# Shaping a minibinder against the LexA repressor

Target, the LexA repressor from Candidatus Dojkabacteria: MSVTTSPVGFASPAEDVMERSLDLHELLVKHPAATFFVRVSGNQLAVKGIFTDDILIVDRSLKPTINSLIVAIIEGDFVLGYFNSFSKKDNLEVWGVVVSLIRENL

Starting binder, 63 residues: SPENFARVEPVADFARVVRLLARRLGGSPDDEELRRELLRFLERNGAVVLRPAREARERAAAQ

Predicted complex (target, then binder):
Amino acid sequence: MSVTTSPVGFASPAEDVMERSLDLHELLVKHPAATFFVRVSGNQLAVKGIFTDDILIVDRSLKPTINSLIVAIIEGDFVLGYFNSFSKKDNLEVWGVVVSLIRENL
Amino acid sequence: SPENFARVEPVADFARVVRLLARRLGGSPDDEELRRELLRFLERNGAVVLRPAREARERAAAQ
Repeated sequence: MSVTTSPVGFASPAEDVMERSLDLHELLVKHPAATFFVRVSGNQLAVKGIFTDDILIVDRSLKPTINSLIVAIIEGDFVLGYFNSFSKKDNLEVWGVVVSLIRENL
Repeated sequence: SPENFARVEPVADFARVVRLLARRLGGSPDDEELRRELLRFLERNGAVVLRPAREARERAAAQ
């Protein structure tokens, strides 16, 4: 992406920033106040294609469905798992629903 | 049992996350204004994730 150079005396850096901020909000964050980034630690979900150091985008405004990947709190620990994999006895508190995953190509 | 679940941790390397996000948006990693905007966004949201984890443990310990 190249920066559009304006003629001398023309300045619209706020307009350029606003366009990129708008794209960022639409592409990454639908609910900014409820959106959080977390890093996966552990390979317990590797068979499901989720690996340590993956970055997850979590939306705390969503309610989980049976197929949701969630972040939950169990005994004060933040854990990651599919909603349908938790036992009723786990006494879990759903913290947020994973909506996107970002990983390096390698 | 905690061993059966992966964990989530705070994001500590915002530069890595900014690079990954910039690539996903189709932008140049050399765009300093985009980089600053992403860093500002991540610092606000990343810091909040850290607080809920600490507050949950402190609240549980108080009971």

The site lay mostly on the target's β-strands. The binder's N-terminal loop made backbone hydrogen bonds to target Arg39 and Ser41 on one side and Phe78 and Leu80 on the other. Its first helix covered a hydrophobic patch formed by target Phe37, Ile55 and Ile102, while its second helix crossed target Phe36, Phe37 and Phe78.

All structures and binding outcomes described here were computed, not measured. Each mutant was built on and compared with the current lead, the best design up to that point.

## The loop and the second helix

With glutamate 9 to methionine and valine 49 to glutamine, the modelled complex seemed far more loosely bound. Binder Glu9 had paired its backbone with target Arg39, and Val49 had rested against target Phe36. The mutant could not be placed reliably, so its contacts were unknown. A polar amide may have suited Phe36 poorly, but neither mutation could be blamed separately.

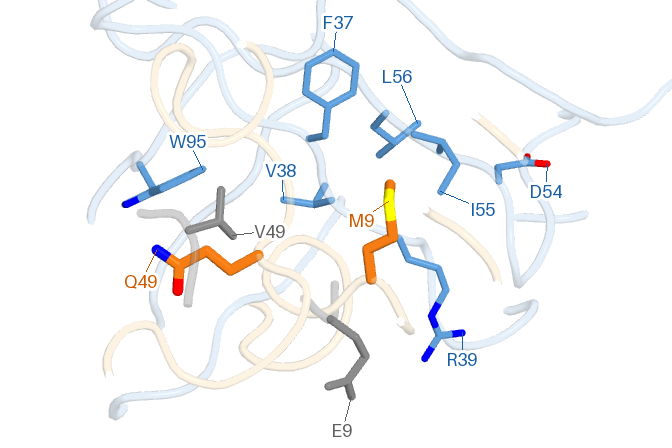
Glutamate 9 to methionine and valine 49 to glutamine, overlaid on the earlier pose, with old side chains gray, new ones orange and target residues, including Phe37, Arg39 and Trp95, blue. The close-ups each come from a single predicted structure, whose polar contacts are dashed; the text follows the consensus of the predictions, so the two can differ.

Leucine 42 to valine was expected to raise affinity, and this mutant became the current lead. Both side chains touched target Phe37, but the pose shifted: binder Asn45, Leu50 and Leu20 now reached target Phe37, Phe78 and Arg103, respectively, while binder Val8 left target Leu80. The shorter side chain may have let the helices settle more comfortably.

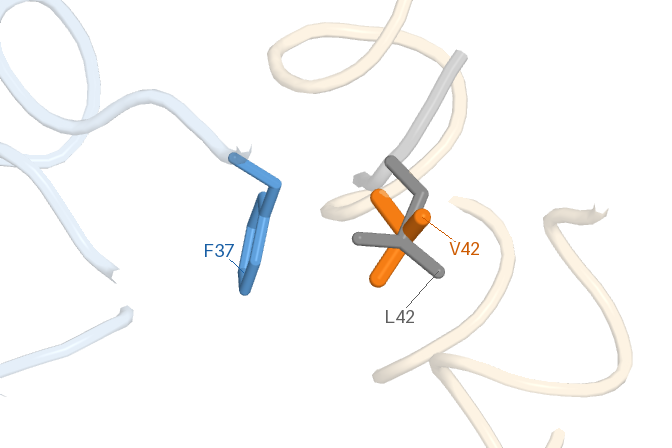
Leucine 42 to valine, beside target Phe37.

For phenylalanine 5 to histidine, predicted affinity stayed near that of the current lead, which was kept. His5 retained contact with target Phe86 and formed a hydrogen bond to Ser85, but gave up target Ile74, Val79 and a backbone hydrogen bond to Gln44. Either the changes balanced or this position contributed little.

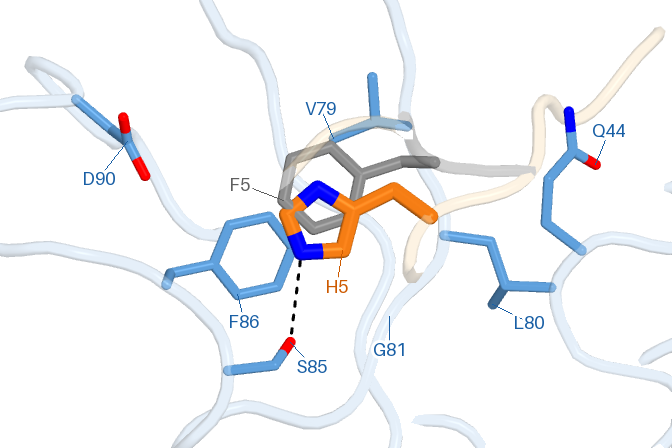
Phenylalanine 5 to histidine, near target Gln44, Val79, Ser85 and Phe86.

Proline 52 to tyrosine was predicted to be strongly affinity-enhancing and was carried forward. Pro52 had made no lasting contact, whereas Tyr52 lay against target Arg60 and Trp95 and hydrogen-bonded to the arginine. Tyrosine suits such neighbours because it offers both a flat ring and a polar tip. Removing a proline may also have steadied the second helix.

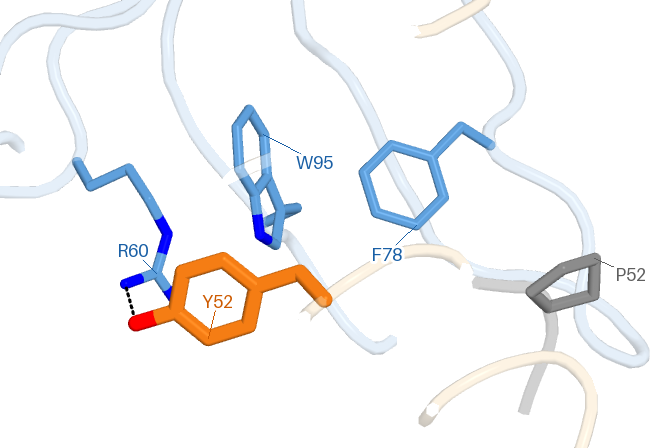
Proline 52 to tyrosine, with the old binder overlaid on the new pose near target Arg60, Phe78 and Trp95.

## The hydrophobic patch and its surroundings

Our calculations indicated that valine 17 to proline with arginine 59 to glutamine strongly disfavored complex formation. Val17 had sat against target Phe37 and Ile55, which Pro17 only grazed, and Gln59 lost the salt bridge to target Glu93. Proline lacks a backbone amide hydrogen and may have distorted the first helix, although the two mutations were not tested apart.

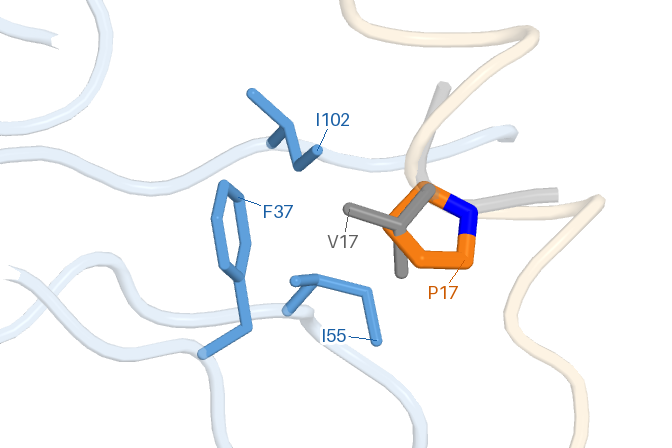
Valine 17 to proline, beside target Phe37, Ile55 and Ile102.

With arginine 7 to leucine, the modelled complex seemed about as tightly bound, and the current lead stayed. Leu7 lost the salt bridge to target Asp77 but still touched that residue and kept the backbone hydrogen bond to target Ser41. The charge therefore appeared dispensable.

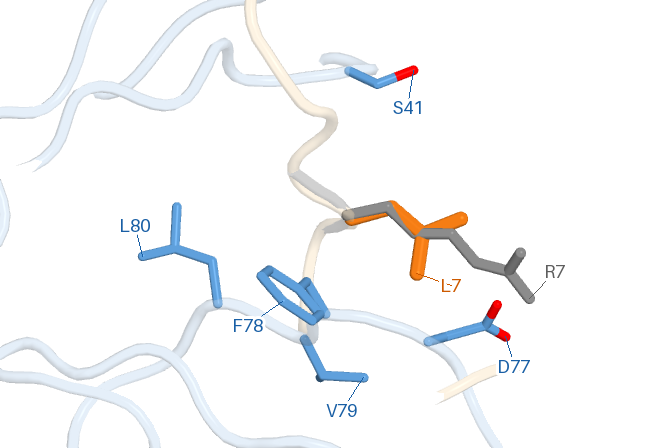
Arginine 7 to leucine, near target Ser41, Asp77 and Val79.

Leucine 21 to phenylalanine was expected to lower affinity sharply. Leu21 had contacted target Phe37 and Ile102, and the ring reached target Leu22 and Ile57 as well. Touching more residues need not mean fitting better. Contacts also changed along the binder's N-terminal loop, suggesting that the rigid ring disturbed how the binder sat.

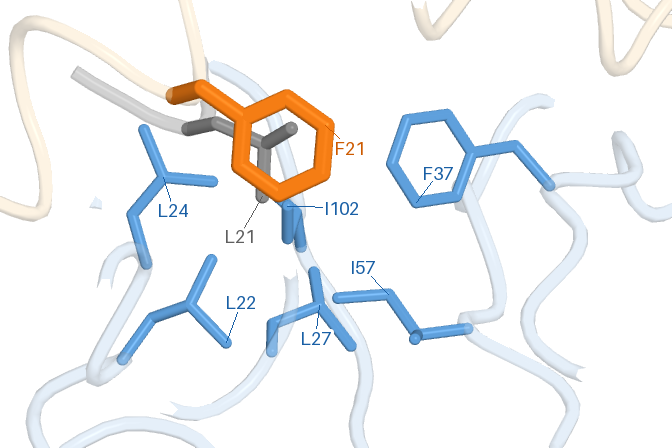
Leucine 21 to phenylalanine, among target Leu22, Phe37, Ile57 and Ile102.

For phenylalanine 5 to alanine with valine 48 to isoleucine, predicted affinity was retained, and neither mutation was adopted. Ala5 lost the ring's contacts, including target Val79 and Phe86, and made a backbone hydrogen bond to target Gln44. Ile48 touched target Phe36 as valine had. Together with the histidine mutant, this suggested that position 5 was permissive.

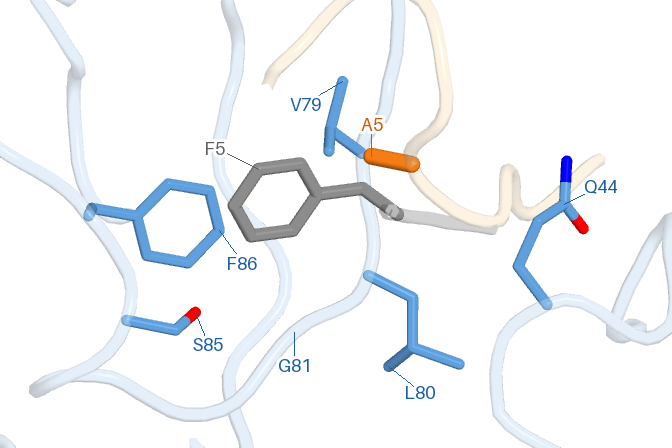
Phenylalanine 5 to alanine, near target Gln44, Val79 and Phe86.

Leucine 34 to arginine was predicted to be affinity-preserving and was not kept. Leu34 had touched target Leu24, while Arg34 found no stable partner. That hydrophobic contact was probably peripheral.

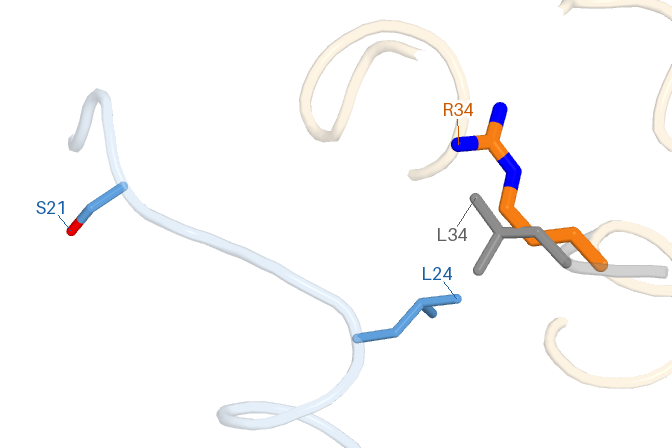
Leucine 34 to arginine, near target Ser21 and Leu24.

## The loop's groove and the helical faces

Our calculations indicated that alanine 6 to glutamine with alanine 53 to tyrosine favored complex formation, and both entered the current lead. Gln6 preserved alanine's backbone pairing with target Leu80 and added hydrogen bonds to the target backbone at Ser41, Gln44 and Leu45. An amide suits such a loop because it both donates and accepts hydrogen bonds. Tyr53 offered a larger surface to target Phe78, which alanine had already touched. Either mutation, or both, could have supplied the gain.

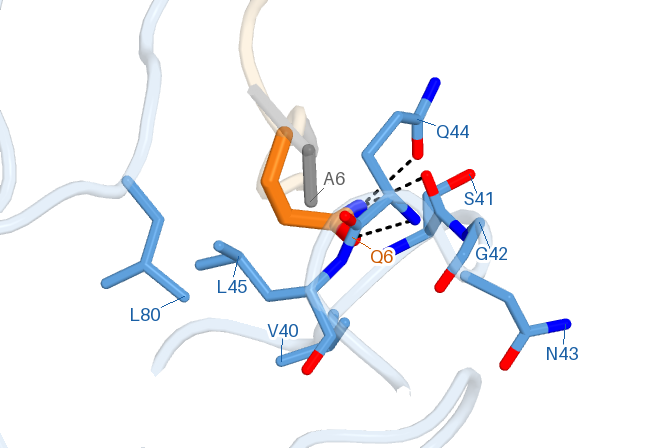
Alanine 6 to glutamine, among target Ser41, Gln44, Leu45 and Leu80.

With valine 8 to tryptophan and arginine 24 to tyrosine, the modelled complex seemed much more loosely bound. Val8 had nestled among target Val38, Arg39, Val40, Val71, Phe78 and Leu80. Trp8 touched only Val38 and Phe78 of these and lost its backbone pairing with the latter, as though too large for the groove. Tyr24 also lost arginine's hydrogen bonds to the target backbone at Arg20 and Leu101, so both mutations were plausible causes.

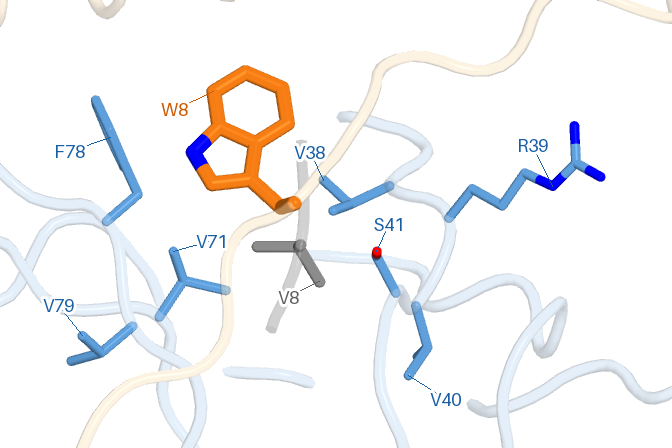
Valine 8 to tryptophan, near target Val38, Val40, Val71 and Phe78.

Leucine 21 to phenylalanine, this time with leucine 38 to valine, was expected to lower affinity. Phe21 reached target Leu24, Ile55 and Ile57 while leaving Leu27, and the shorter binder Val38 scarcely reached target Leu28, which leucine had contacted. This again suggested a poor fit for the ring. Because the current lead had changed, the milder loss did not show that valine compensated.

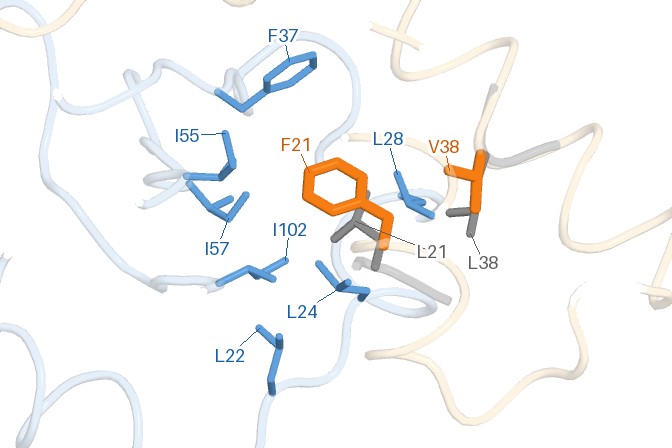
Leucine 21 to phenylalanine and leucine 38 to valine, among target Leu24, Leu28, Phe37 and Ile102.

For tyrosine 53 to phenylalanine, computed affinity was essentially unchanged, so tyrosine stayed. Both rings lay against target Phe78, implying that the hydroxyl added little. Whether a ring here improved on alanine remained open.

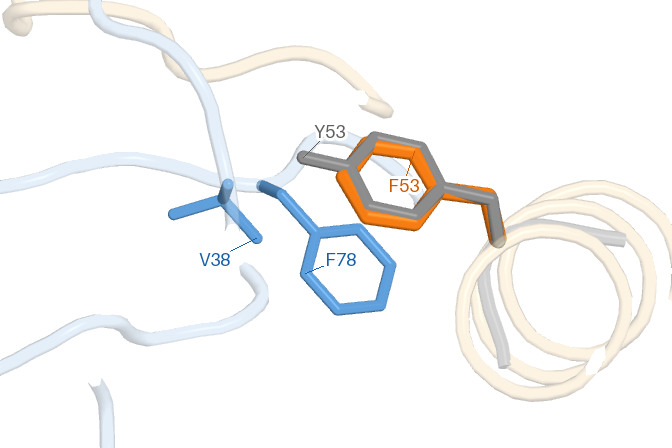
Tyrosine 53 to phenylalanine, beside target Val38 and Phe78.

## Exposed backbone and charged edges

Phenylalanine 41 to tyrosine with asparagine 45 to glutamine was predicted to be affinity-enhancing, and both were carried forward. Tyr41 gave up target Leu27, Leu28 and Thr35, stayed against Pro32 and Phe37, and gained a hydrogen bond to the Pro32 backbone. Gln45 kept asparagine's hydrogen bonds to the target backbone at Pro32 and Thr35 and added Ala33. The pair probably satisfied this stretch of backbone better, though their shares could not be separated.

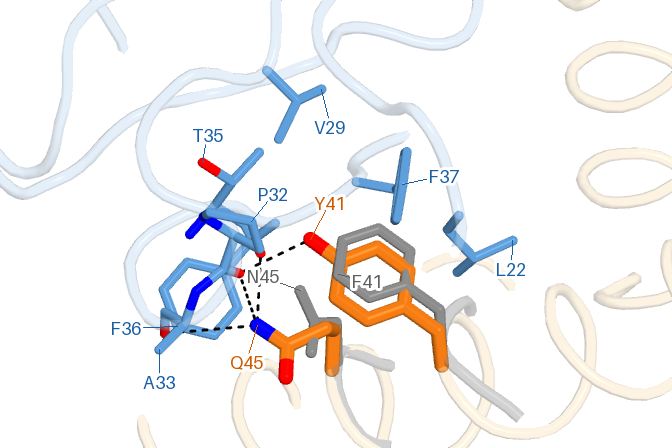
Phenylalanine 41 to tyrosine and asparagine 45 to glutamine, beside target Pro32, Ala33, Thr35 and Phe37.

Our calculations indicated that arginine 19 to lysine was neutral toward complex formation, and arginine stayed. Lys19 lost the salt bridge to target Glu104 and made no steady replacement. Surface salt bridges often contribute little because water competes for both charges, and binder Arg16 also paired with this glutamate.

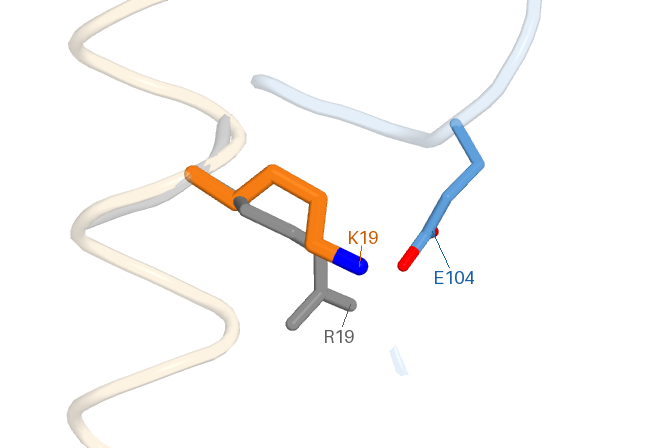
Arginine 19 to lysine, near target Glu104.

With aspartate 31 to asparagine, the modelled complex seemed just as tightly bound, leaving the current lead in place. The neutral amide lost aspartate's salt bridge to target Arg20, suggesting another dispensable charge pair.

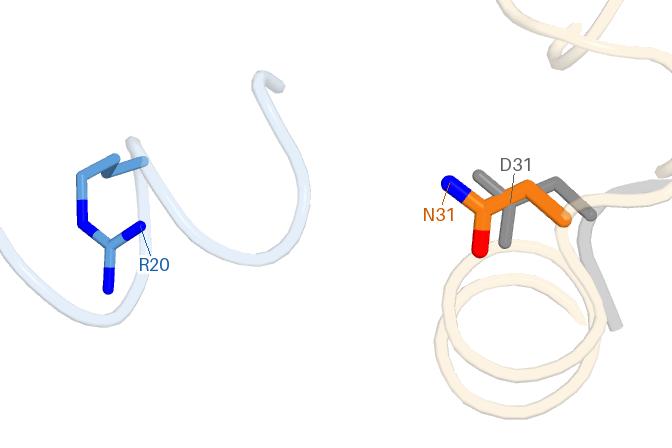
Aspartate 31 to asparagine, near target Arg20.

Glutamine 6 to tyrosine with tyrosine 52 to leucine was expected to lower affinity. Tyr6 reached target Val47 and Ile50 but lost glutamine's hydrogen bonds to the target's Ser41 backbone and Gln44 side chain. Leu52 kept target Trp95 but lost Phe36 and Arg60. These losses may have outweighed the new contacts, but neither mutation was isolated.

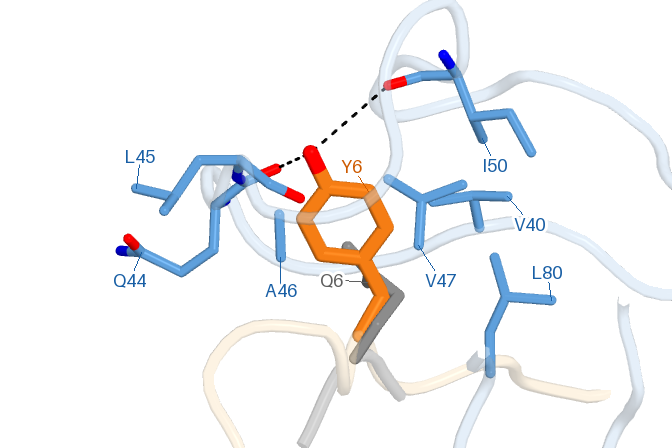
Glutamine 6 to tyrosine, among target Gln44, Leu45, Val47 and Ile50.

## The whole interface

The best design overall: SPENFQRVEPVADFARVVRLLARRLGGSPDDEELRRELLRYVERQGAVVLRYYREARERAAAQ

It carried alanine 6 to glutamine, phenylalanine 41 to tyrosine, leucine 42 to valine, asparagine 45 to glutamine, proline 52 to tyrosine and alanine 53 to tyrosine. Its interface was modelled with confidence, and its predicted binding was far better than that of the starting binder.

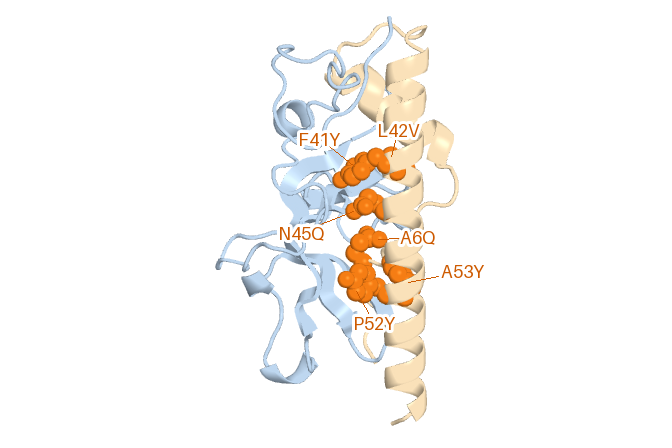
The final complex, with the target pale blue, the binder pale orange and side chains that differ from the start as orange spheres.

In the binder's loop, the predictions favored backbone pairing from positions 6 to 9, with a compact valine at 8 in the hydrophobic groove. Over target Phe37, they favored modest aliphatic side chains at binder positions 17, 21 and 42. The clearest single gain came from binder Tyr52 against target Arg60 and Trp95. Side chains that hydrogen-bonded to the target backbone were also favored, though only within pairs of mutations: binder Gln6 alongside a ring at 53, and Tyr41 alongside Gln45.

The predictions tolerated the substitutions tried at binder positions 5, 7, 19, 31, 34 and 48, even where a salt bridge disappeared. They argued against phenylalanine at 21 and, less directly because these came in pairs, against proline at 17, bulky rings at 6, 8 and 24, leucine at 52, and methionine at 9 combined with glutamine at 49. Overall, they favored a binder that covered the hydrophobic centre without crowding it and offered hydrogen bonds to the backbone around it.